Side-chain swaps in a minibinder for human C11orf68

The target, human UPF0696 protein C11orf68: EDGFTAEHLAAEAMAADMDPWLVFDARTTPATELDAWLAKYPPSQVTRYGDPGSPNSEPVGWIAVYGQGYSPNSGDVQGLQAAWEALQTSGRPITPGTLRQLAITHHVLSGKWLMHLAPGFKLDHAWAGIARAVVEGQLQVAKVSPRAKEGGRQVICVYTDDFTDRLGVLEADSAIRAAGIKCLLTYKPDVYTYLGIYRANRWHLCPTLYESRFQLGGSARGSRVLDRANNVELT

The starting binder, 97 residues long: DPEEKEELIEKLIELIRRALERARRLAEEGRVDEAKWLLIKARIIAYIYAEMTGDPELVREVMREAVEILREIAEKTGDPKAEEALKLAEEVLKSVE

In silico complex, binder last:
């Protein structure tokens, strides 16, 4: 009955992608301006469609921070999609290994850690910590959804360059935890997004590759990370 | 819930329309990279639709529209990226028709 929740969220994300974004770009903006920008545009107060009394008068799809070293590279997404069509008509099995190989072949390697938080101080504080980590160079790029009219949970996405680089993904997890974030994180490679593959799919693929749970008392990381595809703890 | 599914289907169709319309306007302006990205997005949305409905026809329709838009961009700009994208799109469309 409600098995389309992921598809609804995907549709909202796609709509948001086509609307204007509010961006702090460290490549062109001094780091000393970040705190004023964060105070002006807290994600719990920036409204999706520019409600009266909000800091924005126009629709905002995403609020984003680009780090000084951020170099966007989505890879060969069109070629990825073409190969996906050919694969689907070939009769060959479609497995997690198949998707990994398509991503590698077409250099569509980015992915993201996701966290979901209710609007309010917790969300705004978490976003500010992430934004500072991006500007300081511990993370490369992050975005957060604006406040919806219904007031549901908002999402922070923290991007990494290469989901096959396990060490790099784990380093991003560590940087998120160092920013004081204690909620559950899930990691999704962008290849699944570009092929429209969400939780309910006919191939029974799991787009969530890793889960990270905050853990005090571990030696180095501050988190426990599970590889969901292989059911193996990485930490 | 059939009512929720129908509402989502209508939303997906409208998002595709918005993406294709904007891509066509960008093509008219010669803005190749922006138009190409919107065509990619429209195709993603069509994939979601096809998975929900079991009907791949909308993916084919989006691919046909993308070919038309890419042809316009390639003709106006001569951009090798647009020409490569067009060739790939035509090959894929022929293989599924």
């Amino acid at each position: 009955e409600d098995g389309f929740t992921a598809e609804h969220l995907a549709a909202e994300a796609m709509a948001a992608d086509m609307d204007p974004w509010l961006v702090f770009d460290a490549r062109t903006t001094p780091a000393t301006e970040l705190d004023a920008w964060l105070a002006k545009y807290p994600p719990s107060q920036v409204t999706r469609y520019g409600d009266p009394g909000s800091p924005n008068s126009e629709p905002v799809g995403w609020i984003a921070v680009y780090g000084q070293g951020y170099s966007p590279n989505s890879g060969d997404v069109q070629g990825l999609q073409a190969a996906w069509e050919a694969l689907q008509t070939s009769g060959r099995p479609i497995t997690p290994g198949t998707l990994r190989q398509l991503a590698i072949t077409h250099h569509v390697l980015s992915g993201k850690w996701l966290m979901h938080l209710a609007p309010g101080f917790k969300l705004d504080h978490a976003w500010a910590g992430i934004a500072r980590a991006v500007v300081e160079g511990q993370l490369q790029v992050a975005k957060v959804s604006p406040r919806a009219k219904e007031g549901g949970r908002q999402v922070i996405c923290v991007y990494t360059d290469d989901f096959t680089d396990r060490l790099g993904v784990l380093e991003a997890d560590s940087a998120i935890r160092a920013a004081g974030i204690k909620c559950l994180l899930t990691y999704k490679p962008d290849v699944y997004t570009y092929l429209g593959i969400y939780r309910a799919n006919r191939w029974h693929l799991c787009p969530t590759l890793y889960e990270s749970r905050f853990q005090l008392g571990g030696s180095a990381r501050g988190s426990r990370v599970l590889d969901r595809a292989n059911n193996v703890e990485l930490t | 819930d059939p009512e929720e599914k129908e509402e989502l289907i209508e939303k997906l169709i409208e998002l595709i329309r918005r993406a294709l319309e904007r891509a066509r306007r960008l093509a008219e302006e010669g803005r190749v990279d922006e138009a190409k990205w919107l065509l990619i997005k429209a195709r993603i949305i069509a994939y979601i639709y096809a998975e929900m409905t079991g009907d791949p026809e909308l993916v084919r329709e989006v691919m046909r529209e993308a070919v038309e838009i890419l042809r316009e961009i390639a003709e106006k700009t001569g951009d090798p990226k647009a020409e490569e994208a067009l060739k790939l799109a035509e090959e894929v469309l022929k293989s599924v028709e």

The site is largely helical. Binder helix 1 lies along the target's N-terminal stretch from F4 to D19, and helix 4 meets the target helix bearing Q78, A82 and E85. Helix 2 touches both regions and also reaches the target segment from Y194 to R202.

Every structure and every effect on binding described here comes from a prediction model and its assessment of the interface, not from measurement. Each mutant is made from, and compared with, the best binder so far, called the parent sequence.

1. V92L replaces a valine in helix 4 that rests against target A82 and E85. The mutant is level with the parent sequence by the score and is set aside. Leucine touches the same residues, so its extra carbon seems to add nothing useful.

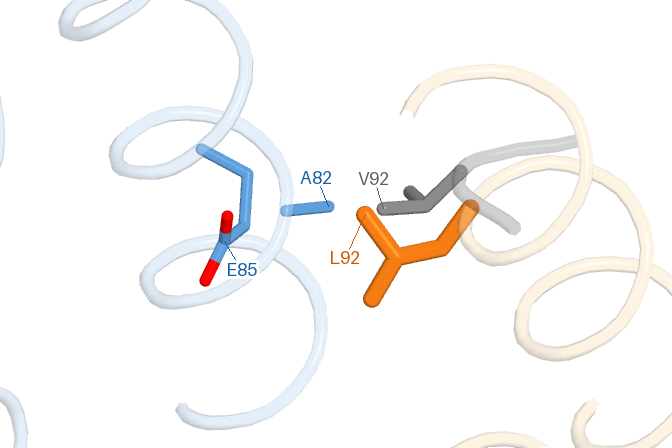
V92L beside target A82 and E85, with the old side chain gray, the new one orange and target residues blue. Here and below, any dashes link polar atoms that lie close in one sampled model; only those that persist from model to model count as bonds in the text.

2. V92R exchanges the same valine, against target A82 and E85, for a long, positive side chain. Again the score is essentially unchanged, and valine stays. Arginine lies against target Q78 and A82 without forming a salt bridge to E85, while binder A85 and L88 lose their contacts with target Q78. The swap appears merely to trade contacts.

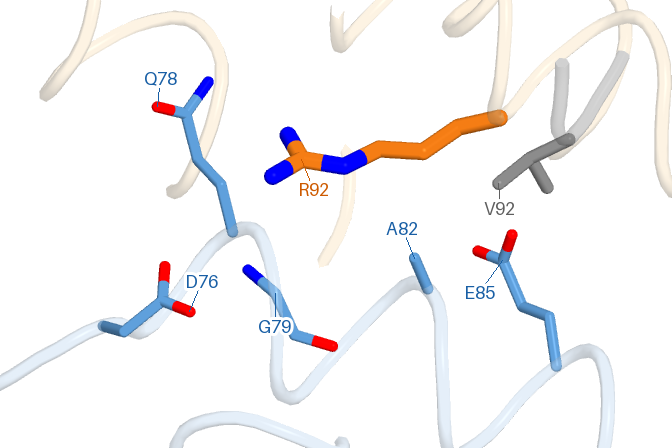
V92R with target D76, Q78, G79, A82 and E85.

3. L39F+V92A enlarges a helix 2 leucine that has no stable target contact and trims the valine touching target A82 and E85. This mutant is superior by the score and becomes the parent sequence. F39 also stays off the target, and A92 touches only target A82. Elsewhere, binder M63 reaches target E85, binder R18 meets target M18, and binder I40 gains a backbone hydrogen bond to target Q81. A smaller residue at position 92 may let the helices settle closer, although neither swap is tested alone.

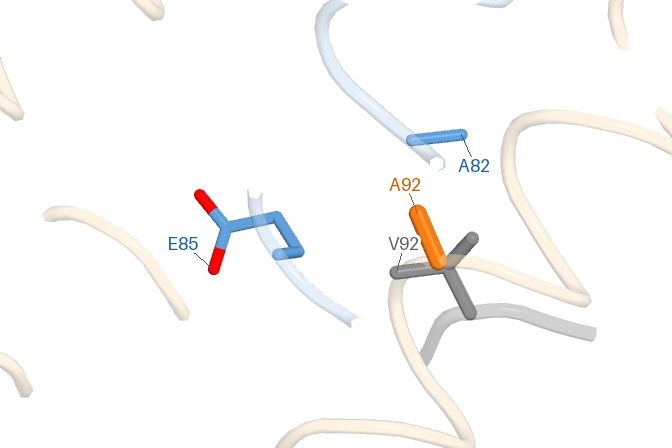
V92A with target A82 and E85.

4. L8N+Y47Q puts polar amides in place of a helix 1 leucine, which touches target E7 and H8, and a helix 2 tyrosine, which lies against target Q81, W84, E85 and L195 and hydrogen bonds to E85. The result is inferior by the score and is discarded. N8 only grazes target H8, and Q47 touches just target G196. Binder K5 and K11 also lose contacts, including a salt bridge to target E12. Lost nonpolar packing is a likely cause, at either position or both.

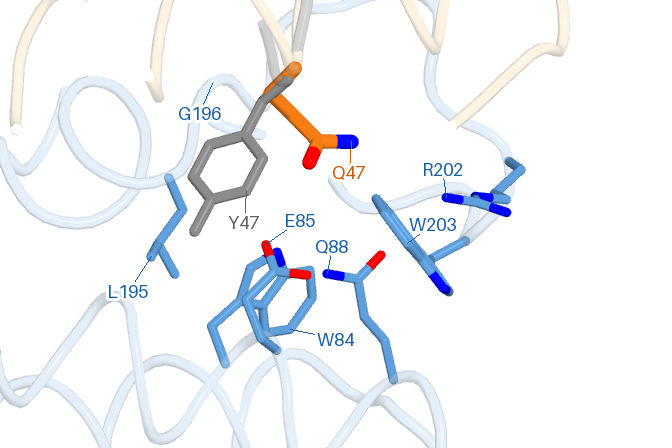
Y47Q with nearby target residues, including W84, E85, L195 and G196.

5. F39L+A85K restores leucine at a position away from the target and replaces a helix 4 alanine whose backbone hydrogen bonds to target Q78. By the score the mutant is superior, and both swaps pass into the parent sequence. L39 makes no lasting contact, whereas K85 keeps the hydrogen bond and adds packing against target Q78. Binder R43 gains a salt bridge to target E85, and binder E51 and L88 reach target W203 and A82, respectively. These scattered additions may explain the gain, but it cannot be assigned to one swap.

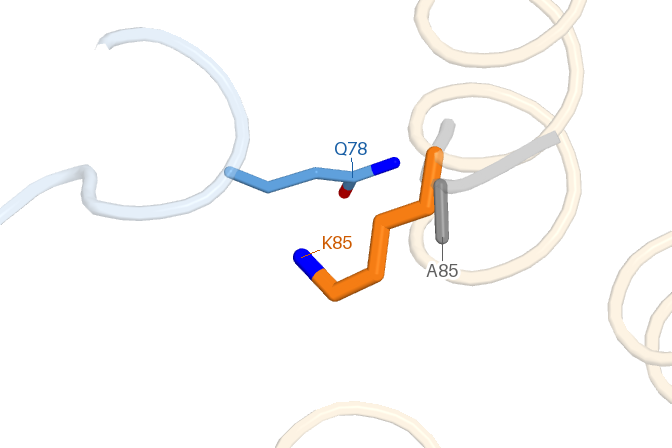
A85K with target Q78.

6. M63L+K85A changes the helix 3 methionine touching target E85 and removes the lysine side chain lying against target Q78. The mutant scores about the same and is not kept. L63 scarcely reaches target E85, while A85 retains the backbone bond to target Q78. Binder R43 and Y47 gain hydrogen bonds to the backbone of target Q81, perhaps offsetting the lost packing.

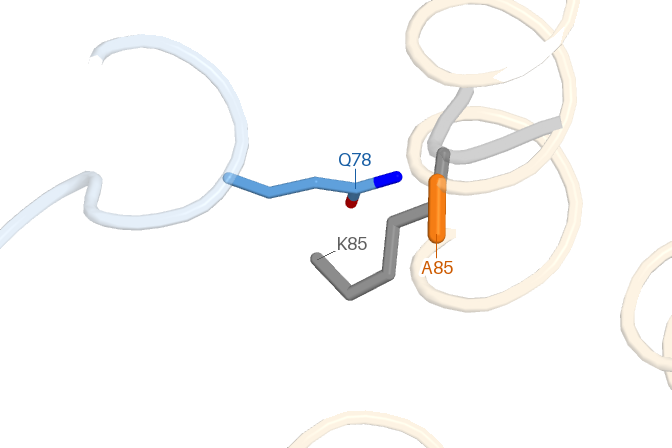
K85A with target Q78.

7. L38F+Y47T+M52F alters helix 2. L38 touches target M18, Y47 lies among target Q81, W84, E85 and L195, and M52 meets target F4 and E7. The combination proves inferior by the score, so the parent sequence stands. Both phenylalanines keep their predecessors' partners, but T47 touches only target G196 and lacks the hydrogen bond to target E85. Together with mutant 4, this suggests that a smaller polar side chain cannot stand in for the tyrosine ring, though position 47 never changes alone.

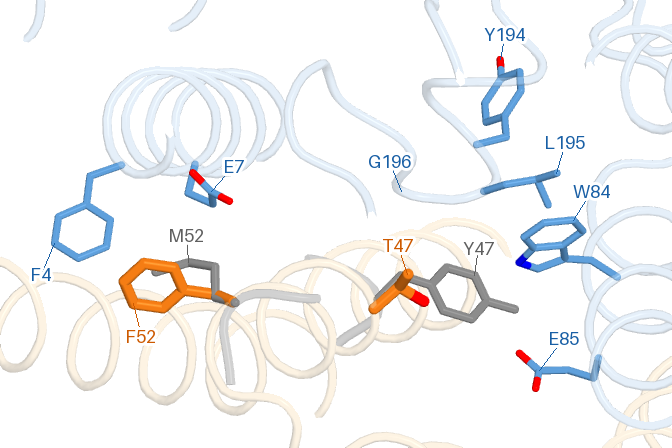
Y47T+M52F with target residues including F4, E7, W84, E85 and G196.

8. K85R substitutes arginine for the lysine that rests on target Q78 and bonds to it through the backbone. The score registers no real difference, and lysine remains. Arginine makes the same contacts, as might be expected of another long, positive side chain.

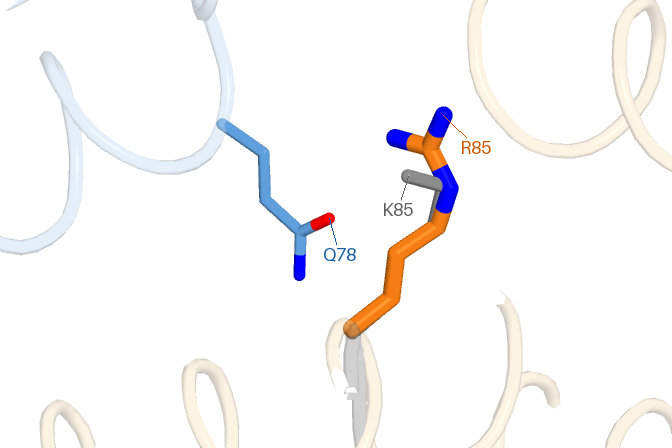
K85R with target Q78.

9. L26K+A66T+K85A+L88K changes two residues without stable target contacts, L26 in helix 1 and A66 in helix 3. In helix 4 it replaces K85, which touches target Q78, and L88, which touches target Q78, G79 and A82. The mutant is slightly superior by the score and becomes the parent sequence. K26 and T66 stay off the target, and A85 keeps its backbone bond. K88 still lies along target Q78 and forms a salt bridge with target D76, while binder W37 shifts from target S74 and V77 to D17 and M18. The new charge pair is a plausible, unproven source of the small gain.

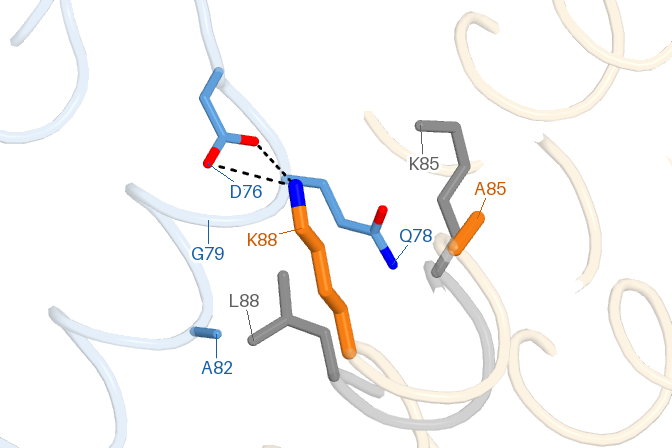
L88K+K85A with target D76, Q78, G79 and A82.

10. T66S+S95A shortens a threonine that is clear of the target and removes the hydroxyl from a helix 4 serine touching target A86. The two sequences are comparable by the score, and neither swap is retained. Neither S66 nor A95 holds a target contact, which suggests that the contact with target A86 contributes little.

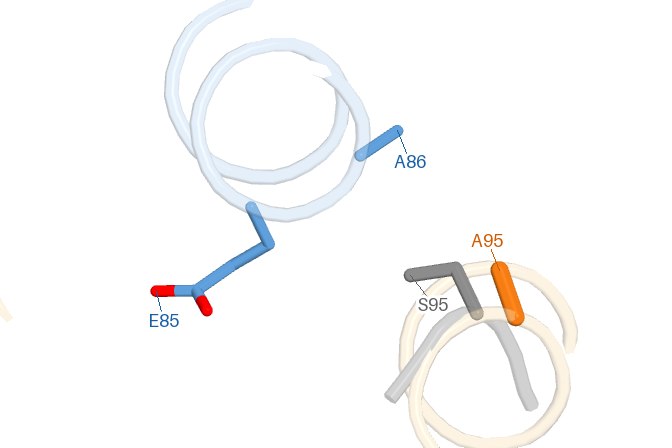
S95A with target E85 and A86.

11. T66S alone removes a methyl group from helix 3, where threonine has no target partner. The score is about even, so threonine stays. Serine also has no partner, which probably explains the indifference, although contacts shift around binder W37, R43 and Y47.

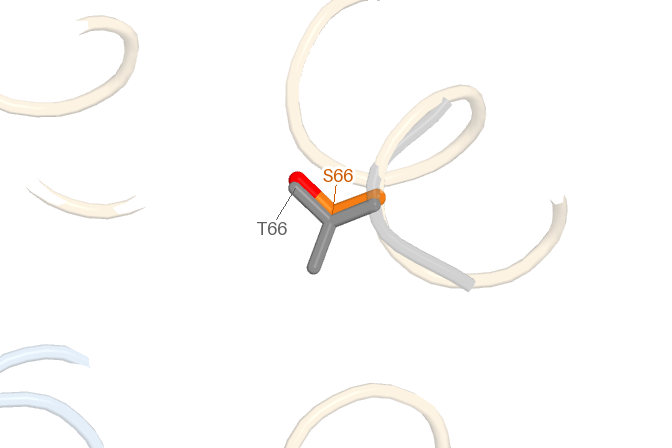
T66S, with no target residue near enough to be drawn.

12. A50E+K88I+S95A puts an acid at a helix 2 position without a target contact. It also replaces K88, which pairs with target D76 and touches Q78, and S95, which meets target A86. The mutant is on a par with the parent sequence and is set aside. E50 forms a salt bridge with target R202, I88 keeps only target Q78, and A95 loses contact. One salt bridge may compensate for the other.

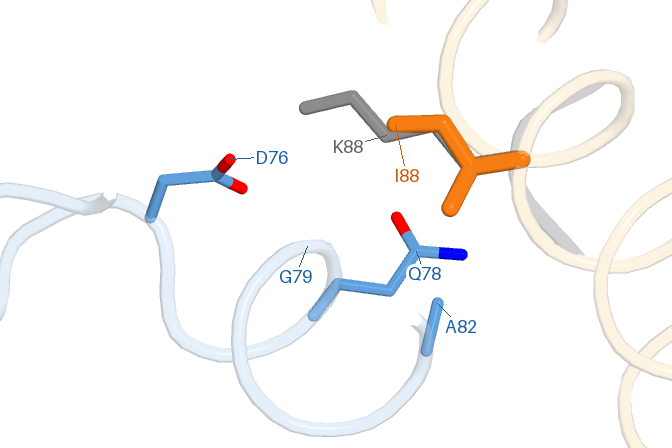
K88I with target D76, Q78, G79 and A82.

13. A50E+K88I again replaces the unengaged alanine and the lysine at target D76 and Q78, but leaves S95 intact. This too is equivalent by the score and is not adopted. The bridge to target R202 again appears as the one to target D76 is lost, and keeping serine makes no evident difference.

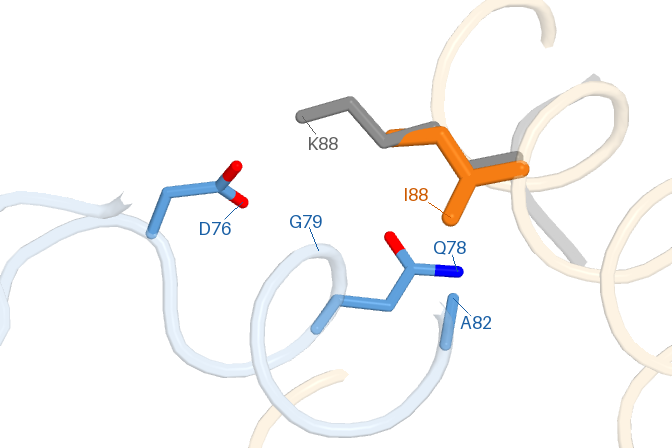
K88I beside target D76, Q78, G79 and A82.

14. A50E+S95A replaces the same alanine and the serine on target A86, leaving K88 in place. The score is much as before, and the parent sequence is retained. E50 pairs with target R202, and A95 only brushes target T89. The added bridge thus brings no gain even with K88 present, which weakens the idea of compensation. Binder E51 already pairs with target R202 and loses its packing there, so a second acid may be redundant.

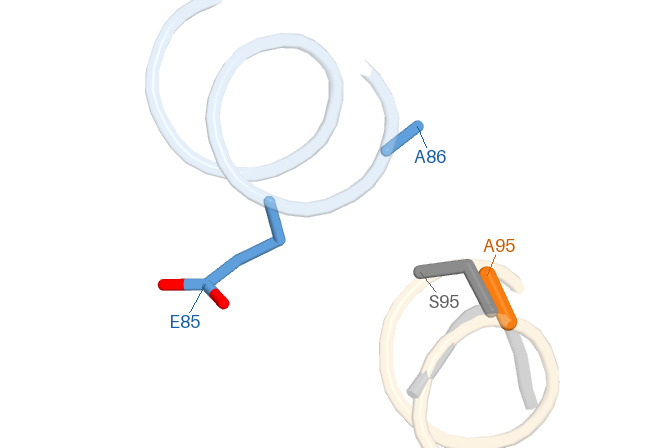
S95A beside target E85 and A86.

The best design is mutant 9, which differs from the start by L26K+A66T+L88K+V92A. It is far superior to the starting binder by the score, and its interface is predicted with confidence.

Its sequence: DPEEKEELIEKLIELIRRALERARRKAEEGRVDEAKWLLIKARIIAYIYAEMTGDPELVREVMRETVEILREIAEKTGDPKAEEALKKAEEALKSVE

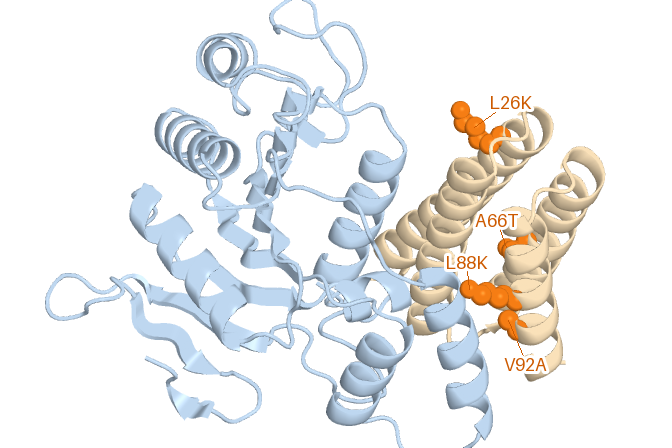
The final complex, with the target pale blue, the binder pale orange and the side chains of L26K+A66T+L88K+V92A as orange spheres.

The predictions favor an interface built around binder helix 2, with tyrosine at position 47 spanning target Q81, W84, E85 and L195. Nonpolar binder residues L8, L15, W37, L38, I44, I45, I48 and M52 cover the target's N-terminal stretch, including F4, M14 and M18. Around them, binder K11, K41 and E51 complement the charges of target E12, D17 and R202, respectively. Most of these positions are not varied, so their roles rest on modelled contacts alone.

On helix 4, the favored design has a small residue at position 92 and a lysine at 88 facing target D76, although isoleucine at 88 is tolerated alongside E50. Position 85 bonds through its backbone and accepts alanine, lysine or arginine. The predictions offer no reward for enlarging position 92 or adding a second acid near target R202. Above all, they argue against replacing binder Y47 with a smaller polar residue, the change shared by both inferior mutants.